Substitutions at the interface of an antibody Fv with a CUB domain

The antibody Fv covers a β-sheet face of a primate CUB domain-containing protein, together with the adjoining loops. This surface mixes exposed aromatic side chains with charged and small polar ones. All structures here are computed predictions, and all outcomes come from scoring their interfaces, not from measurement.

Target sequence: MRLSRAFAWPLLCSIATTVKAPFATAPSDCGGHYTDEYGRIFNYAGPKTECVWIIELNPGEIVTVAIPDLKGFACGKEYVEVLDGPPGSESLDRICKAFSTFYYSSSNIITIKYSREPSHPPTFFEIYYFVDAWSTH

Starting design: VH: QITLKESGPTLVKPTQTLTLTCTFSGFSLSEAVLNVSWIRQPPGKALEWLASIFIHDIIFYNPSLKSRLTVTKDTSKNQVVLTMTNMDPVDTATYYCARDDFSAIDYWGQGTLVTVSS VL: DIQMTQSPSSLSTSVGDRVTITCRASQDILKVLAWYQQKPGKAPKLLIYDADYLQSGVASRFSGSGSGTDFTFTISSLQPEDVATYFCQQGFIDSWTFGQGTKLEIK

Structure prediction before any mutation:
Amino acid sequence: MRLSRAFAWPLLCSIATTVKAPFATAPSDCGGHYTDEYGRIFNYAGPKTECVWIIELNPGEIVTVAIPDLKGFACGKEYVEVLDGPPGSESLDRICKAFSTFYYSSSNIITIKYSREPSHPPTFFEIYYFVDAWSTH
Amino acid sequence: QITLKESGPTLVKPTQTLTLTCTFSGFSLSEAVLNVSWIRQPPGKALEWLASIFIHDIIFYNPSLKSRLTVTKDTSKNQVVLTMTNMDPVDTATYYCARDDFSAIDYWGQGTLVTVSS
Amino acid sequence: DIQMTQSPSSLSTSVGDRVTITCRASQDILKVLAWYQQKPGKAPKLLIYDADYLQSGVASRFSGSGSGTDFTFTISSLQPEDVATYFCQQGFIDSWTFGQGTKLEIK
């Protein structure tokens, strides 16, 4: 029923000024399933402490993830983890600091996790992803 | 030291095409996780975003101007080029190229004033 | 299209005073807002990004706060070199828009 959450957010589909823009303008959720060629993921600011975003492009496509900045992260209390595939796949990195950092999937799926201690408030961040059908890592 | 420099004509007649080049120093377009944007400012008015070219050559244009704009990147020359067709006196502005690292615009060129008049 | 409205449009105050400028977005933009300083004849300079994060090399007297639609920029103690126009900018959607600016002068 993850597609039903997309139907429950009609305001996201009504932002016509960016019809050709690949970046989502949706409010941040604790996780989600992304299938557009490119997108932007904003951190969830609510009470949940574990969030999982799955980027699934077409078979044969490679996902590039760009993490511009994780400034303000409390190392030891929160982190972002990038998995090469669906949830449970091999971890490419687990980070609490990043500056202009890239990750490349080996397949059409990459998973991003955010985790924090319950007592630590969520830190704002954004992550970009792009299709990279030309890369074979 | 990072710098951006706009170059091109400063006087253009109505209906002509404007071509501006942004040349980068202190970093490489081929090796950097960075985006380049074109932004203009009419005299005494607010800044207006024109276009951005992202990594992997993904390009976004201001929707109100998209039919008039083209952005290209030449990584071998460390340059980004803006082309704007059918210039009109209302397009008179200072044109900036700028760099952003996805977080915000961290470096701006000095700007070049382009006057559109008969 | 997201409209950014700044207040006040101009401000004249004394060295050492606390300065506050506000910016309102026409819709929720989370914290995807930047503040710039622009001196006459110069390009803008980034001061604050993501609403409250200070850019490297920027003096600590500058700060920002807010989320959603209402944002605040503060100079804790105005210095003579702070005479400039200040702009907010949303980066939430691809069509970036800027506030109309606040001209700051010293009496």

Residues are numbered sequentially along each chain, not by an antibody scheme, and those marked heavy or light belong to the binder. Each variant is made from and compared with the parent, the best design so far.

The first variant is light Y53->W/F92->L. In the parent, light Y53 in CDR-L2 rests against target K71, while light F92 in CDR-L3 contacts target T25 and F42 and hydrogen-bonds through its backbone to target R40. The variant scores below the parent. It has no reliably predicted placement on the target, so contacts cannot explain the loss.

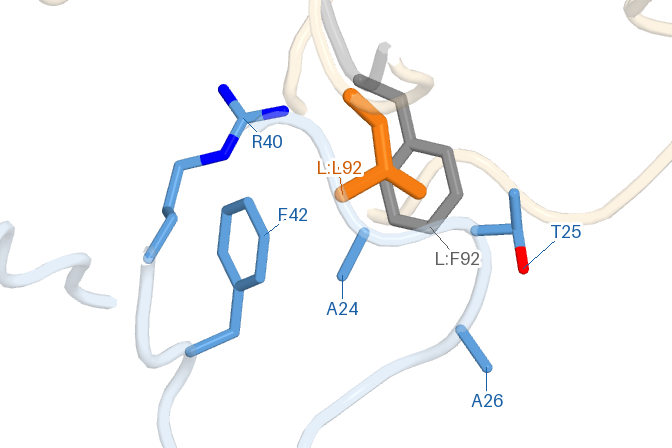
Light F92->L near target T25, R40 and F42, with the old side chain in gray, the new one in orange and target residues in blue. Each close-up shows one of several predicted models, with close polar atoms joined by dashes; only those that persist from model to model count as bonds in the text.

Light K31->S shortens a CDR-L1 lysine that lies against target F124. This variant ranks far lower, and its binding mode is uncertain. Serine may be too short to replace the lysine's hydrocarbon stem against the aromatic ring.

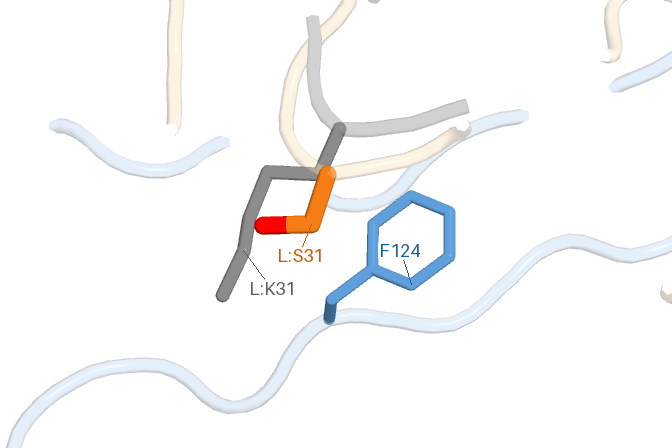
Light K31->S beside target F124.

Heavy I58->M/light Q27->F alters a CDR-H2 residue touching target Y38 and F130 and a CDR-L1 residue with no consistent contact. The pair scores below the parent. No dependable complex emerges, and the two effects cannot be separated.

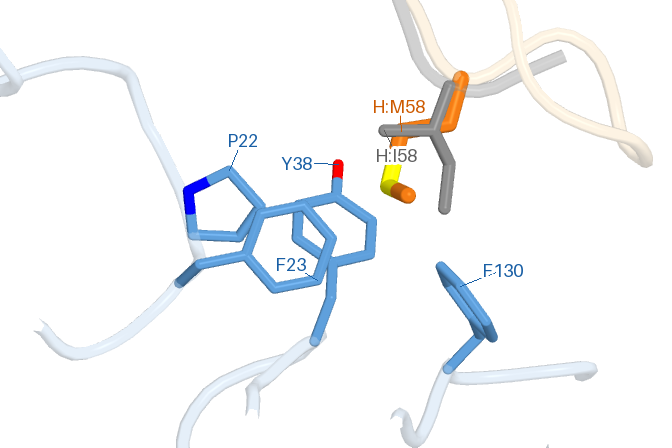
Heavy I58->M, overlaid on the parent's pose, with target P22, F23, Y38 and F130.

In heavy V33->E/light Y49->F, the original CDR-H1 valine contacts target S100 and F102, and the framework tyrosine contacts target K71. The result falls far below the parent. The substitutions add a charge beside a hydrophobic patch and remove a hydroxyl, but without a trustworthy pose the cause remains open.

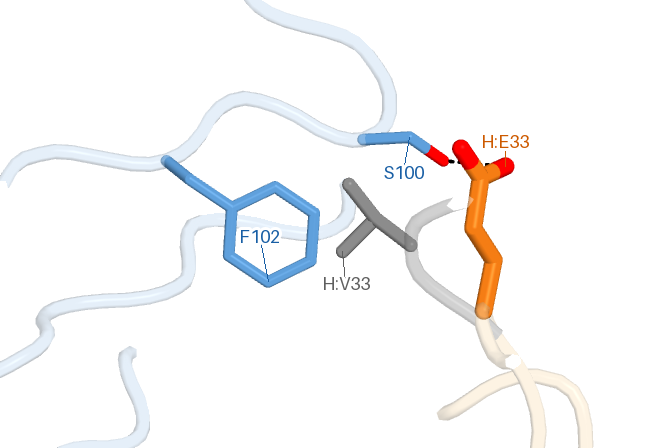
Heavy V33->E beside target S100 and F102.

Heavy D101->Y replaces a CDR-H3 aspartate that only grazes target P68, F99 and S100. The variant scores far above the parent and takes its place. The tyrosine packs against target P68 and F99, whose nonpolar rings probably suit an aromatic partner better than a carboxylate. The binder also shifts: heavy V33 gains target A66 and P68 and a backbone hydrogen bond to target S100, while heavy F54 leaves target F23 and heavy F102 leaves target A66.

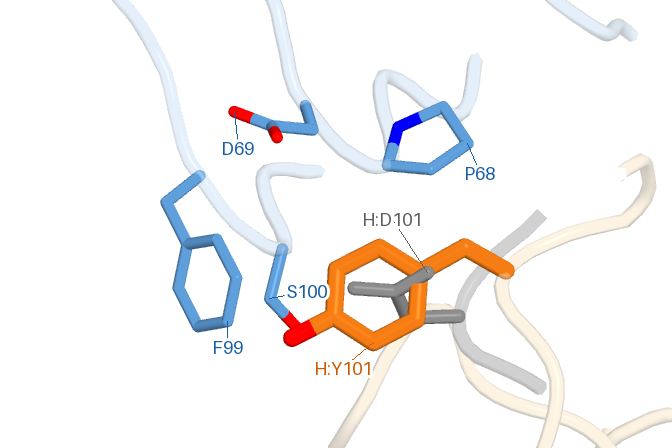
Heavy D101->Y with target P68, D69, F99 and S100.

Heavy V33->W/I58->V enlarges the valine now nestled among target A66, I67, P68, S100 and F102, and trims an isoleucine in marginal contact with target F130. It ranks lower than the parent. Heavy W33 keeps only target S100 and F102 and lacks the backbone hydrogen bond, while heavy V58 meets target Y38 and heavy F60 reaches target K20. Tryptophan may be too bulky for the valine's niche, although its effect is not isolated.

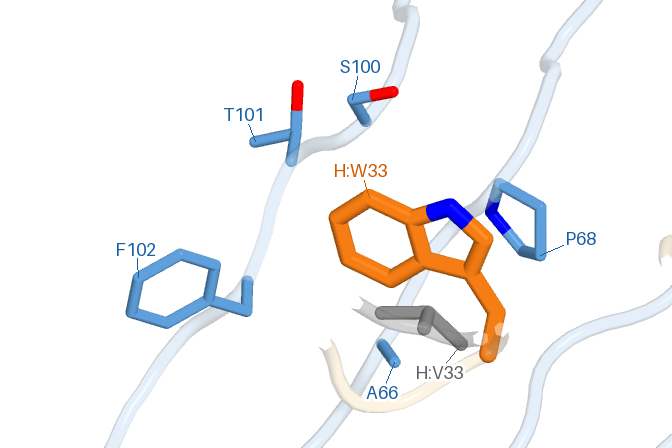
Heavy V33->W near target A66, P68, S100 and F102, with the parent overlaid on the variant's pose.

Light G91->D adds a side chain to a CDR-L3 glycine whose backbone hydrogen-bonds to target R40. The parent ranks higher than this variant. That bond survives and heavy S103 gains one to the same arginine, but the binder moves, separating heavy V33 from target S100 and heavy F102 from target Y128. Accommodating the aspartate seems to disturb heavy-chain packing.

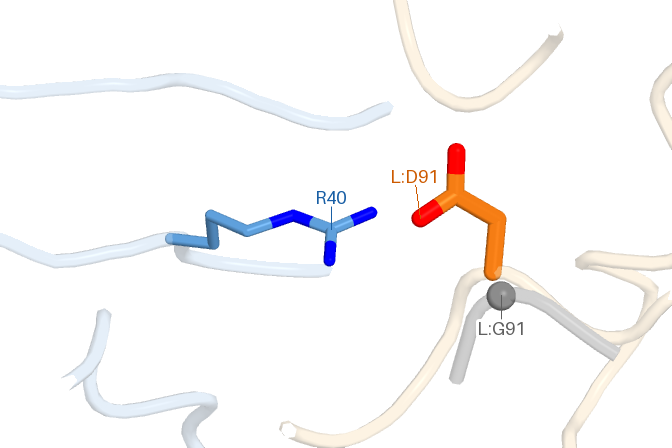
Light G91->D beside target R40, with the parent overlaid on the variant's pose.

Light Y49->N/Y53->Q replaces two tyrosines that lie against target K71, the first also hydrogen-bonding to target D69. The variant scores below the parent. In its shifted pose, light N49 makes no lasting contact, light Q53 only brushes target K71, and light D50 loses its salt bridge to that lysine. The rings plausibly hold the lysine in position in a way that smaller amides cannot.

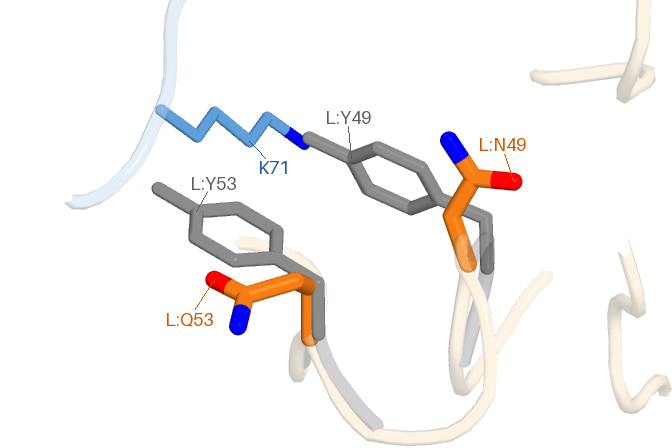
Light Y49->N/Y53->Q around target K71, with the parent overlaid on the variant's pose.

Heavy F54->W enlarges a CDR-H2 ring that contacts target F130. It ranks far higher and becomes the parent, retaining heavy Y101. The indole spans target Y38, R40, Y128 and F130, and its broader face probably covers this aromatic and cationic patch more fully. Heavy V33, H56 and F102 also gain target T101, T64 and A66, respectively. The improvement comes despite the loss of the backbone hydrogen bonds from light G91 and F92 to target R40.

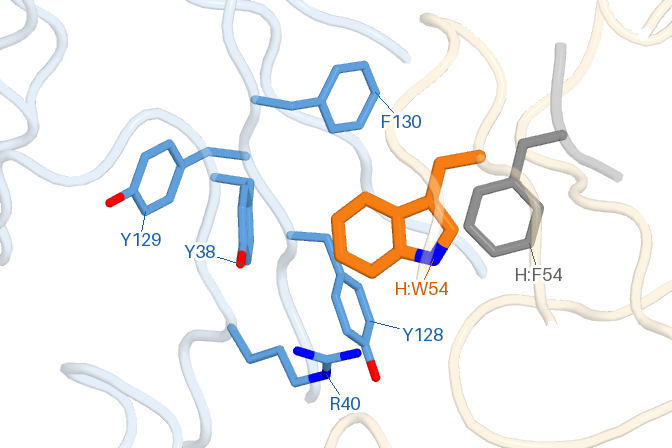
Heavy F54->W with target Y38, R40, Y128 and F130.

Heavy I58->L moves the branch point of a side chain touching target Y38 and F130. The variant scores about level with the parent and is not kept. Leucine preserves both contacts, though heavy W54 loses target Y128, suggesting that either aliphatic shape fits here.

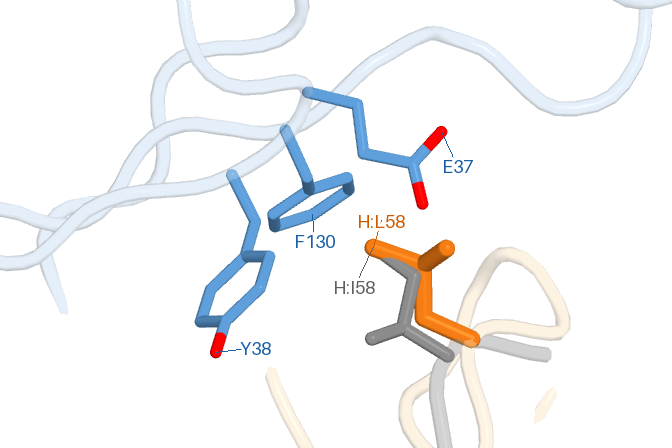
Heavy I58->L near target E37, Y38 and F130.

Heavy A32->Y/V33->T changes an alanine that skims target S100 and F102 and the valine that contacts target A66, P68 and S100 through F102. The ranking is essentially unchanged, and the parent stays. Heavy Y32 lies against target F102, while heavy T33 retains only target S100 and F102. A gain at one position may offset a loss at the other.

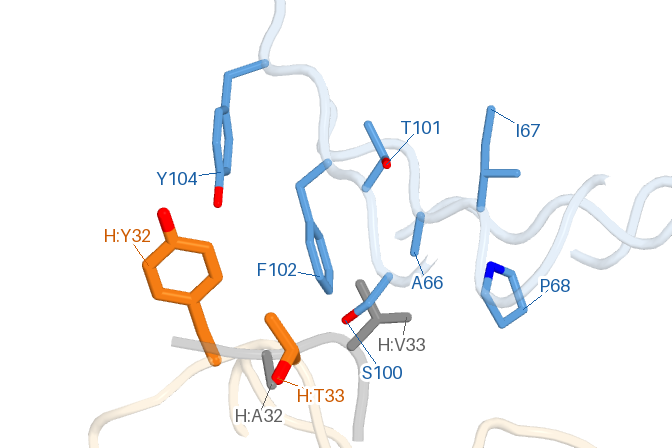
Heavy A32->Y/V33->T with target A66, P68, S100, T101 and F102.

Heavy W54->L/I55->L replaces the tryptophan spanning target Y38, R40, Y128 and F130 and an isoleucine touching target F102 and F130. This pair scores far below the parent. Heavy L55 keeps its partners, but heavy L54 hardly reaches target F23 and F130, and light D94 loses a salt bridge to target R40. Removal of the indole is the likelier cause, though neither substitution is tested alone.

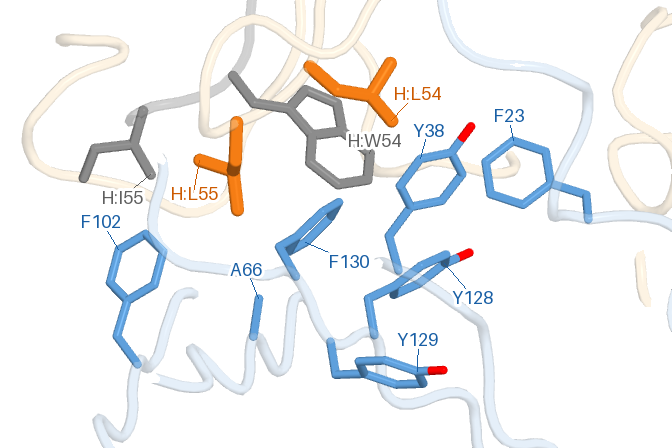
Heavy W54->L/I55->L with target F23, Y38, F102, Y128 and F130.

Heavy F60->Y/light K31->T alters residues resting on target Y38 and F124, respectively. The variant ranks far lower and cannot be placed reliably on the target. As with serine earlier, a short side chain at light 31 may be responsible, but the added hydroxyl at heavy 60 could also contribute.

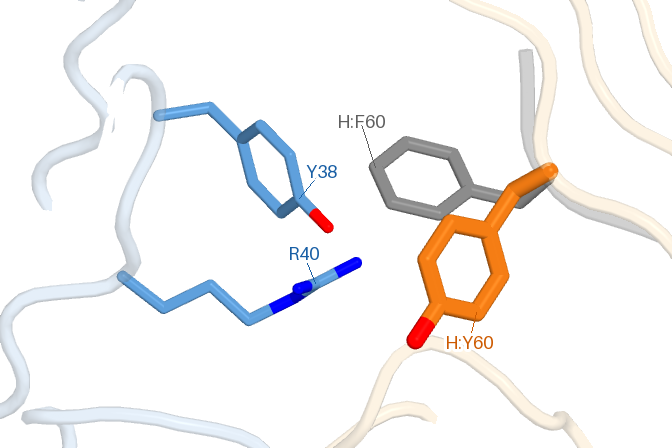
Heavy F60->Y, overlaid on the parent's pose, with target Y38 and R40.

Heavy V33->E, now on its own, replaces the valine that contacts target A66, P68 and S100 through F102, with a backbone hydrogen bond to target S100. It scores on a par with the parent, which is retained. The glutamate keeps target F102 and hydrogen-bonds to target Y104, perhaps compensating for lost packing. This casts suspicion on light Y49->F in the earlier pairing, although that variant has a different parent.

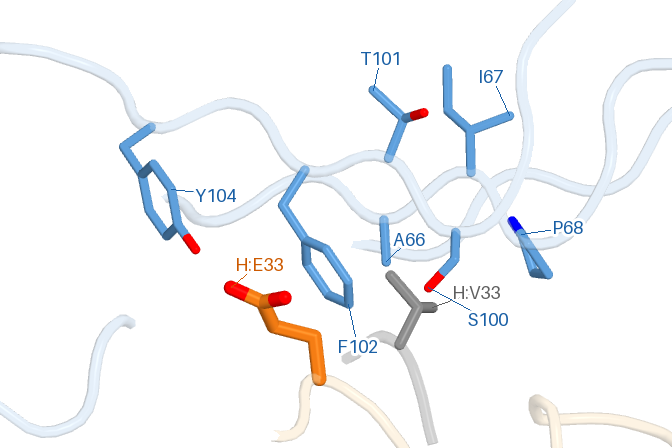
Heavy V33->E with target A66, P68, S100, F102 and Y104.

Light K31->M exchanges the lysine on target F124 for an uncharged side chain of similar length. The two designs rank about equally, and lysine stays. Methionine maintains the contact. Together with the serine and threonine variants, this suggests that reach matters more than charge here.

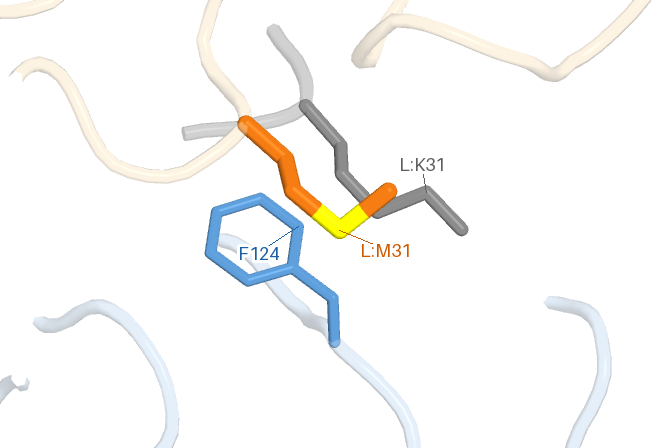
Light K31->M beside target F124.

Heavy A104->R/light I93->T changes a CDR-H3 alanine with no persistent contact and a CDR-L3 isoleucine at the fringe of target R40. The variant scores above the parent, and both substitutions are kept. Heavy R104 forms a salt bridge with target D69, while light T93 remains peripheral. Light Y49 now packs against target D69, and light D50 sits close to the like charges of target D69 and E126. A positive charge in this acidic neighborhood plausibly explains the gain, but no variant isolates it.

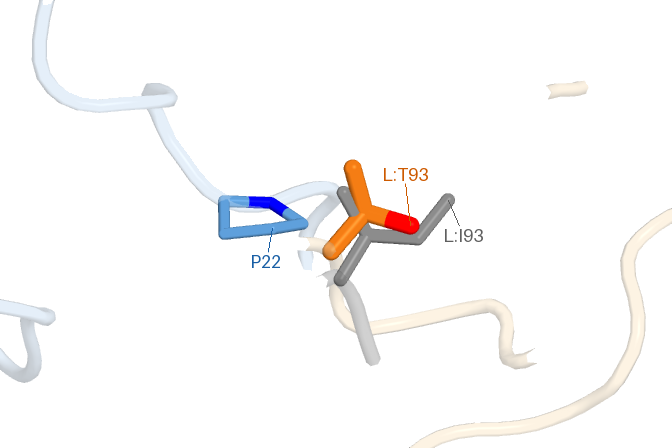
Light I93->T near target P22.

This variant is the best design overall. It carries heavy F54->W/D101->Y/A104->R and light I93->T, ranks far higher than the starting design, and has a confidently predicted interface.

Final design: VH: QITLKESGPTLVKPTQTLTLTCTFSGFSLSEAVLNVSWIRQPPGKALEWLASIWIHDIIFYNPSLKSRLTVTKDTSKNQVVLTMTNMDPVDTATYYCARDYFSRIDYWGQGTLVTVSS VL: DIQMTQSPSSLSTSVGDRVTITCRASQDILKVLAWYQQKPGKAPKLLIYDADYLQSGVASRFSGSGSGTDFTFTISSLQPEDVATYFCQQGFTDSWTFGQGTKLEIK

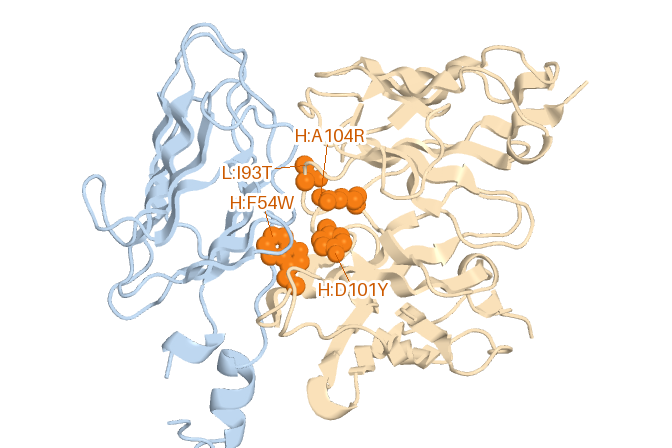
The whole final complex, with the target in pale blue, the binder in pale orange and side chains that differ from the start as orange spheres.

Against this target, the predictions most clearly favor large aromatic side chains at two positions: tryptophan at heavy 54 over target Y38, R40, Y128 and F130, and tyrosine at heavy 101 against target P68 and F99. Heavy I55, I58, F60 and F102 extend this hydrophobic surface, while light L30, V32 and F92 cover target F42. Light 31 appears to need a long side chain, charged or not, to reach target F124. Around this core, the favored design pairs heavy R104 with target D69, light D94 with target R40, and light D50 with target K71, which also rests against light Y49 and Y53.

Heavy 58 accepts leucine, and heavy 33 accepts glutamate when heavy W54 and Y101 are present, without clear benefit in either case. The predictions disfavor a short polar residue at light 31 and aspartate at light 91. On the weaker evidence of paired substitutions, they also argue against shrinking heavy 54, placing tryptophan at heavy 33, or replacing the light-chain tyrosines beside target K71.